The target was a bacterial PaaI family thioesterase: MDVRTHRAIDHQRCGTPESVGEGTASVSLVPDPRMAADEHGLVHGGFVFGLADHAAMLAINEPTVVLGSAQVRLTAPVRVGQRLLATATLAERTGKRHEVDVEVRAGDTVVLTGRMTCFVPPRHVLASKTPNAPKEDTP

The starting binder was this nanobody, numbered sequentially along its chain: QVQLVESGGGLVQAGGSLRLSCAASGSTAGALAMGWYRQAPGKQRELVAAIFKGGDIVYADSVKGRFTLSRDNAKNTVYLQMNSLKPEDTAVYYCNVLIGRYYWGQGTQVTVSS

The two are predicted to dock like this:
Amino acid sequence: MDVRTHRAIDHQRCGTPESVGEGTASVSLVPDPRMAADEHGLVHGGFVFGLADHAAMLAINEPTVVLGSAQVRLTAPVRVGQRLLATATLAERTGKRHEVDVEVRAGDTVVLTGRMTCFVPPRHVLASKTPNAPKEDTP
Amino acid sequence: QVQLVESGGGLVQAGGSLRLSCAASGSTAGALAMGWYRQAPGKQRELVAAIFKGGDIVYADSVKGRFTLSRDNAKNTVYLQMNSLKPEDTAVYYCNVLIGRYYWGQGTQVTVSS
């Protein structure tokens, strides 16, 4: 498994890669109490989204990939301790733009579905430009 | 500051049972959750079970149906009843409380022989 992006990500909060293929990936997470939104152990939906996003980034697996936008539905609640599996599949590619379908499951229950619009710019988005350098098309 | 004292670990044959105890001393005001984690050699520490301030009890999928977490509020103590033990349950079991951050007990060894 050749992980080429998001290598510094916190696996305990954002999931552990399970598979990476051409245009596909899966990432797993067992939410712990620090991800609870309340006194009942309901997992904050942001962690479910973050898991799906991690899988989408790995489905593209380019060092410079970034998330541009997302459309998601949170379709069932998640409790601390439930194992989640996110799966991502590259749906289309137009230039730098990549559309990735995502799904997160807790066992047989779908807890998130969506589509991530991702970009692969030619250089890291935090890279500085030098003064008077020729202007390039960039993300 | 909170201190956690664990007991009840040991060696047991597969299919057997153990009961772990964890007593908390000091302030647990503001605790969101209290429970148990485990760590097998070469692996990361993982959640086993926790009880939340609201009364909800959560279990890792790998132990659901076999382990039961309970709490004695008067003694500020949680118990982990472990039934139908498997060699895969072999680990150091840590008591834990979450009060803004994790506080840990010393750990107690559970060894399940085949």

All structures and effects described here were computed, with predicted complexes scored at their interface, and none was measured.

Mutating the binder's CDR2 residues Phe52 to Arg and Val58 to Ile gave a variant that ranked far lower than the starting design, the initial reference. Phe52 had packed against the target's Pro33, Ala36, Glu39, His40, Gly41 and Val80, and Val58 against Val80. No reliable pose was found, perhaps because a charged arginine suited this partly nonpolar patch poorly.

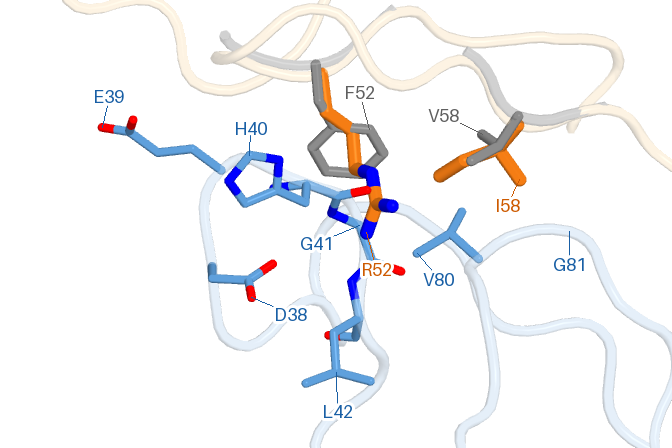
Phe52 to Arg and Val58 to Ile, overlaid on the reference pose, with old side chains gray, new ones orange and target residues, including Glu39, His40 and Val80, blue. Each close-up shows one of several predicted models, with close polar atoms joined by dashes; some don't hold up in repeat predictions, and the text doesn't count them.

Phe52 to Leu and Tyr59 to Phe in CDR2, with Leu98 to Ile in CDR3, ranked about level with the reference, which was retained. Leu52 reached only the target's Pro33, and the binder's Lys53 and Gly54 lost their salt bridge and backbone hydrogen bond to Glu39. New contacts may have compensated: the binder's Leu32 shifted from Glu39 onto Pro33 and Arg34, and its Tyr37 hydrogen-bonded to the target's Asp32. Ile98 kept leucine's packing on Pro33 and Arg34, while position 59 remained peripheral.

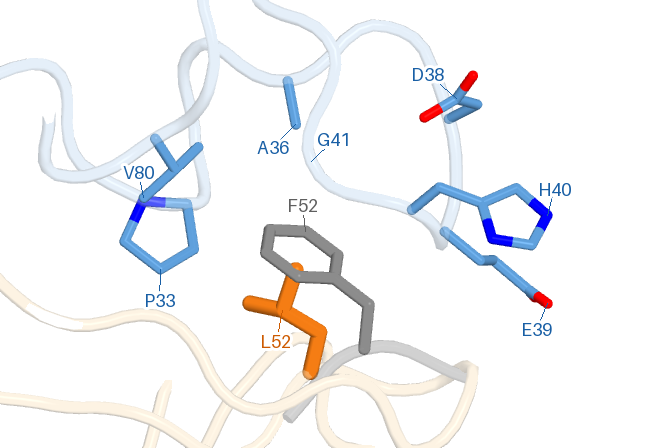
Phe52 to Leu near the target's Pro33, Ala36, Glu39 and Val80.

A variant carrying Leu32 to Lys and Ala33 to Leu, both in CDR1, was a much poorer predicted binder and could not be placed confidently. Leu32 had rested on the target's Glu39, and Ala33 on its Pro33. Lysine could in principle pair with glutamate, but there may have been no room for leucine against the proline.

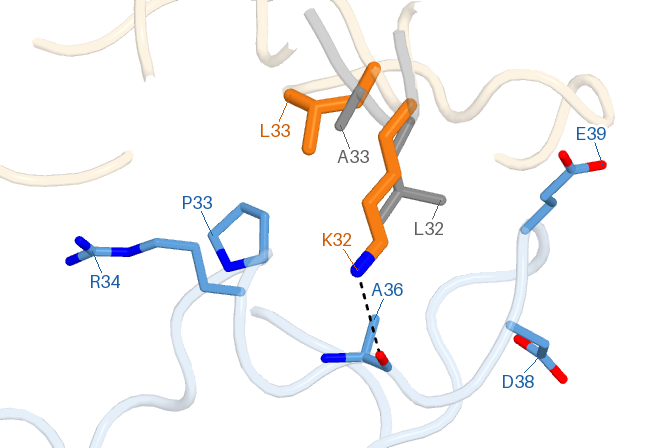
Leu32 to Lys and Ala33 to Leu beside the target's Pro33, Arg34 and Glu39.

Gly54 to Phe with Gly55 to Ser, in CDR2, proved far inferior by the score. Gly54 had formed a backbone hydrogen bond with the target's Glu39, which Gly55 only grazed. The variant had no dependable pose, possibly because replacing both glycines restricted the loop's shape.

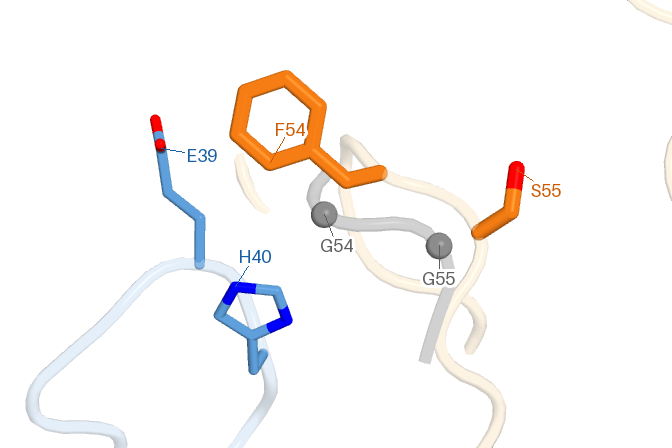
Gly54 to Phe and Gly55 to Ser next to the target's Glu39 and His40.

Leu32 to Val combined with Gly54 to Leu also ranked far lower, with no trustworthy pose. Both positions had contacted the target's Glu39. Like phenylalanine, leucine at 54 offered a hydrophobic group to an acidic neighbour, a plausible mismatch, though the shorter Val32 could have contributed.

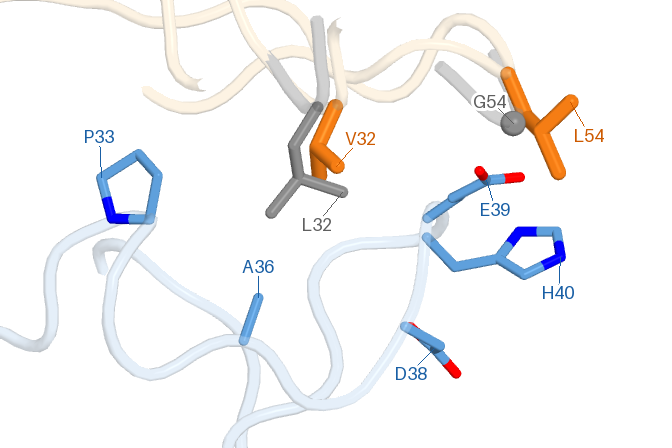
Gly54 to Leu and Leu32 to Val around the target's Asp38, Glu39 and His40.

Changing Phe52 to Pro and Asp56 to Glu in CDR2 produced a much poorer predicted binder whose placement was uncertain. Proline removed the broadly packed ring and constrained the backbone. Glutamate kept the charge of Asp56, but its extra length may have spoiled that residue's hydrogen bond to the target's His40.

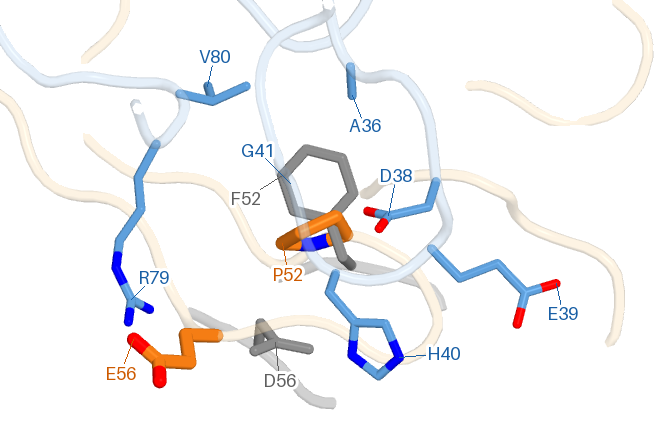
Phe52 to Pro and Asp56 to Glu, overlaid on the reference pose near the target's Glu39, His40 and Val80.

With Tyr59 to Thr in CDR2 and Tyr102 to Phe in CDR3, the design ranked higher and became the reference. Thr59 brushed the target's Gly81 just as tyrosine had. Phe102 still packed on Arg34 but lacked the hydroxyl that had bonded to Asp32. That bond was evidently dispensable, although the contacts did not explain the gain.

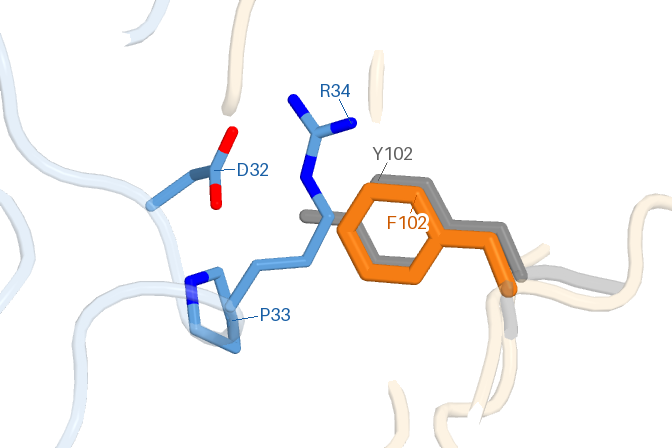
Tyr102 to Phe beside the target's Asp32, Pro33 and Arg34.

Phe52 to Tyr and Val58 to Met made the design far inferior by the score. Val58 had been lying against the target's Arg79 and Val80, with Phe52 also touching Val80. No convincing pose emerged, so crowding by the added hydroxyl or the longer methionine was only a possibility.

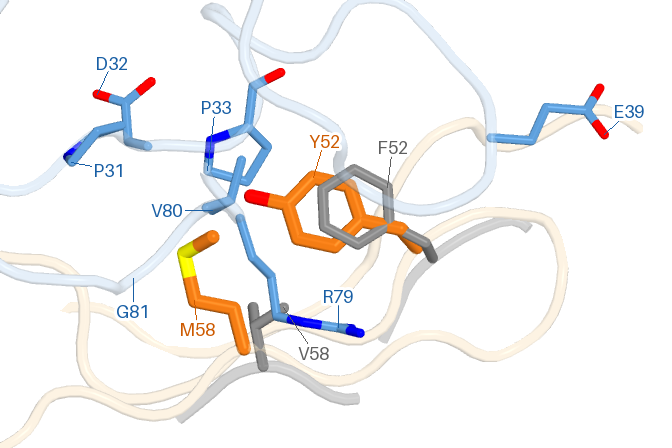
Phe52 to Tyr and Val58 to Met, overlaid on the reference pose near the target's Pro33, Arg79 and Val80.

Leu32 to Ser together with Gly54 to Arg yielded a better predicted binder, and both mutations were carried forward. Ser32 made no consistent contact, while Arg54 packed on the target's Glu39 in place of glycine's backbone bond. The binder's Phe102 gained packing on Asp32, but Leu47 lost its contact with Pro33, Phe52 with Val80, and Lys53 its packing on Glu39. Arginine's positive charge may explain why this variant fared differently from those with phenylalanine or leucine at 54.

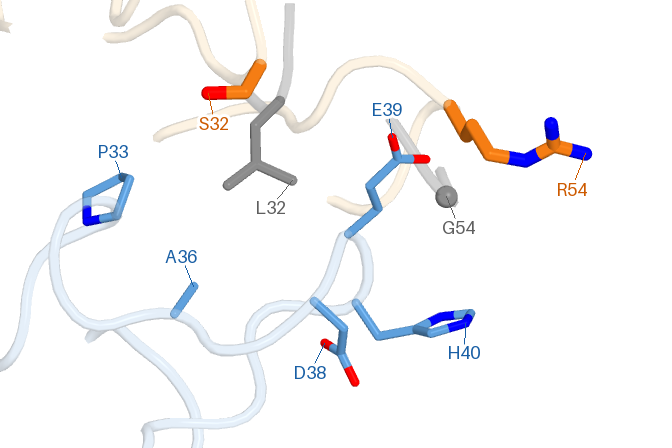
Gly54 to Arg and Leu32 to Ser near the target's Asp38, Glu39 and His40.

Pairing Phe52 to Tyr with Phe102 to Glu ranked far lower and left the pose unresolved. Glutamate removed the ring packed on the target's Asp32 and Arg34, and might have been repelled by the aspartate. Tyrosine at 52 was again suspect, but again was not tested alone.

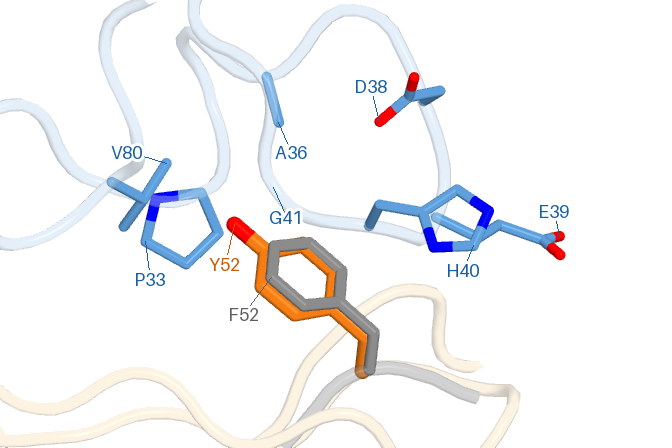
Phe52 to Tyr among the target's Pro33, Ala36, Glu39, His40 and Val80.

A much poorer predicted binder resulted from Ala50 to Ser in CDR2 and Phe102 to Arg. Ala50 had only skimmed the target's Pro33, and the variant could not be positioned reliably. Since neither charge had fared well at 102, the surface formed by the target's Asp32 and Arg34 may have preferred a neutral ring.

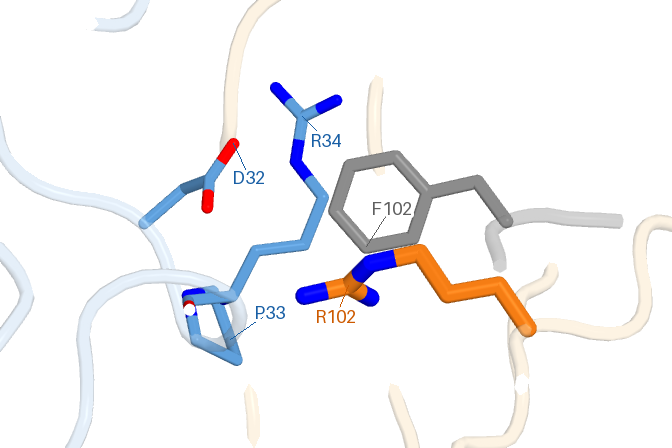
Phe102 to Arg facing the target's Asp32, Pro33 and Arg34.

Lys53 to His and Val58 to Gly, both in CDR2, were superior by the score and entered the reference. His53 touched the target's Glu39 as lightly as lysine had, and Gly58 gave up valine's packing on Arg79 and Val80. Meanwhile the binder's Tyr37 gained a hydrogen bond to Asp32, Ala50 packed on Pro33, and Phe52 recovered Val80. Removing the valine side chain may have let the surfaces settle closer.

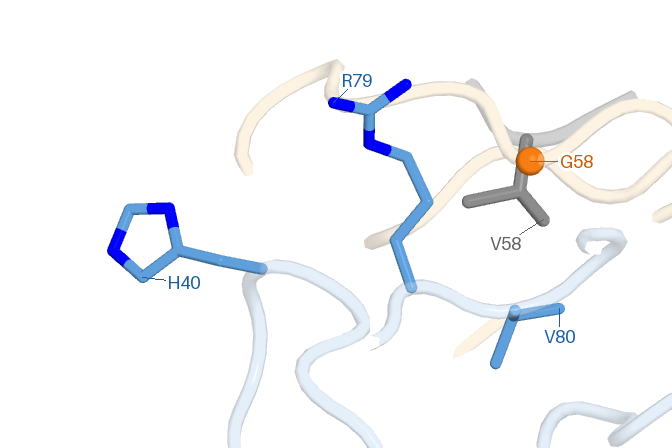
Val58 to Gly by the target's His40, Arg79 and Val80.

The variant with Ala29 to Ser in CDR1, Ser32 to Leu and His53 to Lys ranked higher and took over as the reference. Position 29 made no lasting contact in either form. The restored Leu32 packed on the target's Glu39, and Lys53 packed and formed a salt bridge there. The binder's Arg54 added a backbone hydrogen bond to Glu39 and packing on His40. This fuller grip on the glutamate probably accounted for the gain.

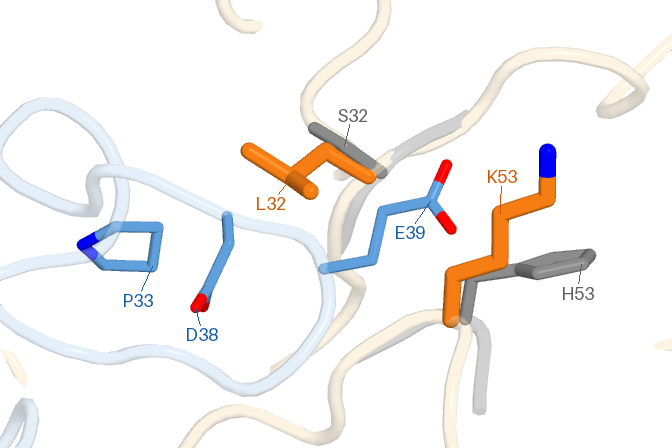
Ser32 to Leu and His53 to Lys around the target's Asp38 and Glu39.

Reverting Gly58 to Val and Thr59 to Tyr was far inferior by the score. Val58 packed on the target's Val80 again, Tyr59 grazed Gly81, and Leu98 gained Arg34. However, the binder's framework lost the Tyr37 hydrogen bond and Leu47 packing on Asp32, along with the backbone bond from Asp61 to Gly81. The larger pair seemed to buy local contact at the expense of framework fit.

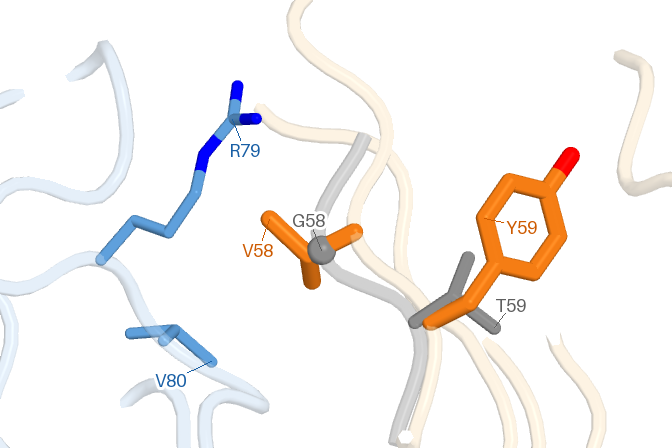
Gly58 to Val and Thr59 to Tyr near the target's Arg79 and Val80.

Mutating Lys53 to Ile, Arg54 to Asn and Asp56 to Ser gave a much poorer predicted binder with no credible pose. These mutations removed both positive charges beside the target's Glu39 and the carboxylate bonded to His40. Their individual costs could not be separated.

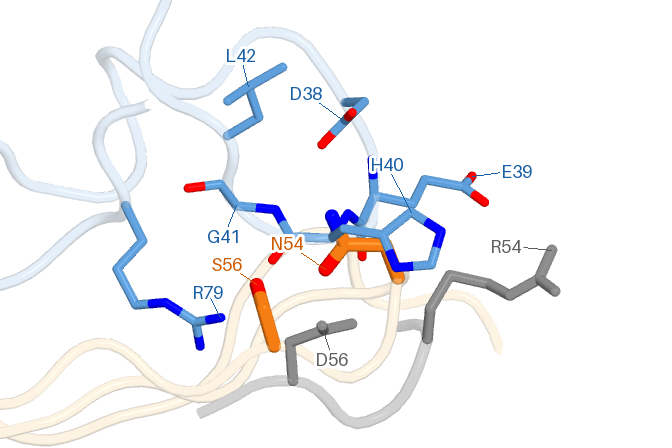
Arg54 to Asn and Asp56 to Ser, overlaid on the reference pose near the target's Glu39 and His40.

Ala33 to Ile with Phe52 to Trp ranked far lower. Both original residues had packed on the target's Pro33, and enlarging them together may have overfilled that space. The variant's placement was too uncertain to confirm this.

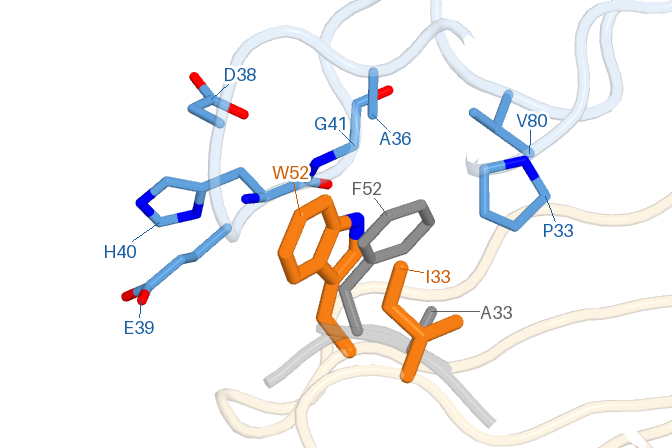
Phe52 to Trp and Ala33 to Ile, overlaid on the reference pose near the target's Pro33, Ala36 and Glu39.

Leu32 to His and Asp56 to Thr made a poorer predicted binder, so the reference stood. His32 no longer packed on the target's Glu39. Thr56 stayed against His40 but lost aspartate's hydrogen bond, and the backbone bond from Arg54 to Glu39 also disappeared, suggesting a looser hold on this loop.

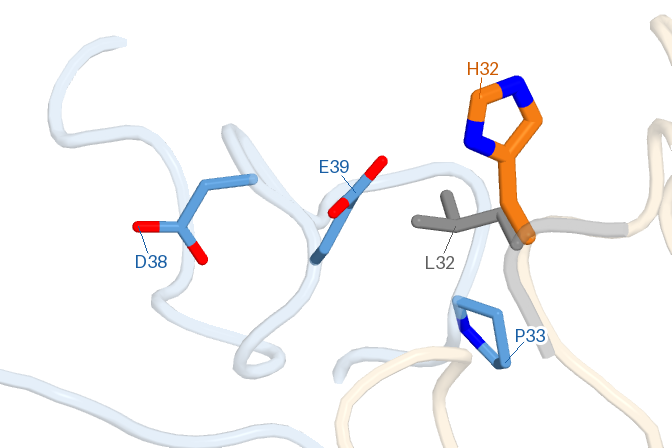
Leu32 to His beside the target's Pro33, Asp38 and Glu39.

The best design carried Ala29 to Ser, Gly54 to Arg, Val58 to Gly, Tyr59 to Thr and Tyr102 to Phe. It ranked far higher than the start and had a confidently predicted interface: QVQLVESGGGLVQAGGSLRLSCAASGSTSGALAMGWYRQAPGKQRELVAAIFKRGDIGTADSVKGRFTLSRDNAKNTVYLQMNSLKPEDTAVYYCNVLIGRFYWGQGTQVTVSS

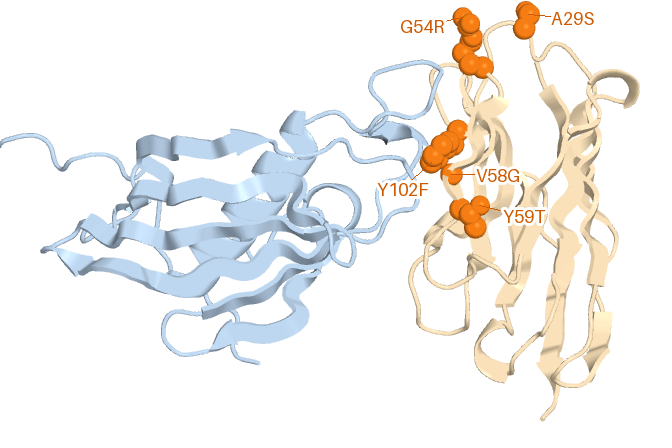
The final complex, with the target pale blue, the binder pale orange and side chains differing from the start as orange spheres.

Overall, the predictions favored a binder that gripped the target's Glu39 and His40, using basic Lys53 and Arg54 with nonpolar Leu32 at the glutamate, and a short acidic Asp56 at the histidine. Phe52 bridged this loop to the target's Pro33 and Val80, and leucine was its only replacement in a variant that held level. Small Ala33 and Ala50, with Leu98, suited the proline, and a neutral ring at 102 suited Arg34. Compact Gly58 and Thr59 appeared to let the framework engage, with Tyr37 and Leu47 on the target's Asp32 and Asp61 along Gly81 to Arg83. The final model also had a backbone hydrogen bond between the binder's Arg45 and the target's Gln12.

The predictions disfavored bulk at binder positions 33 and 58, larger or charged residues or proline at 52, hydrophobic side chains at 54, replacement of Asp56 and charge at 102. Every variant combined mutations, so these preferences remained inferences about individual positions.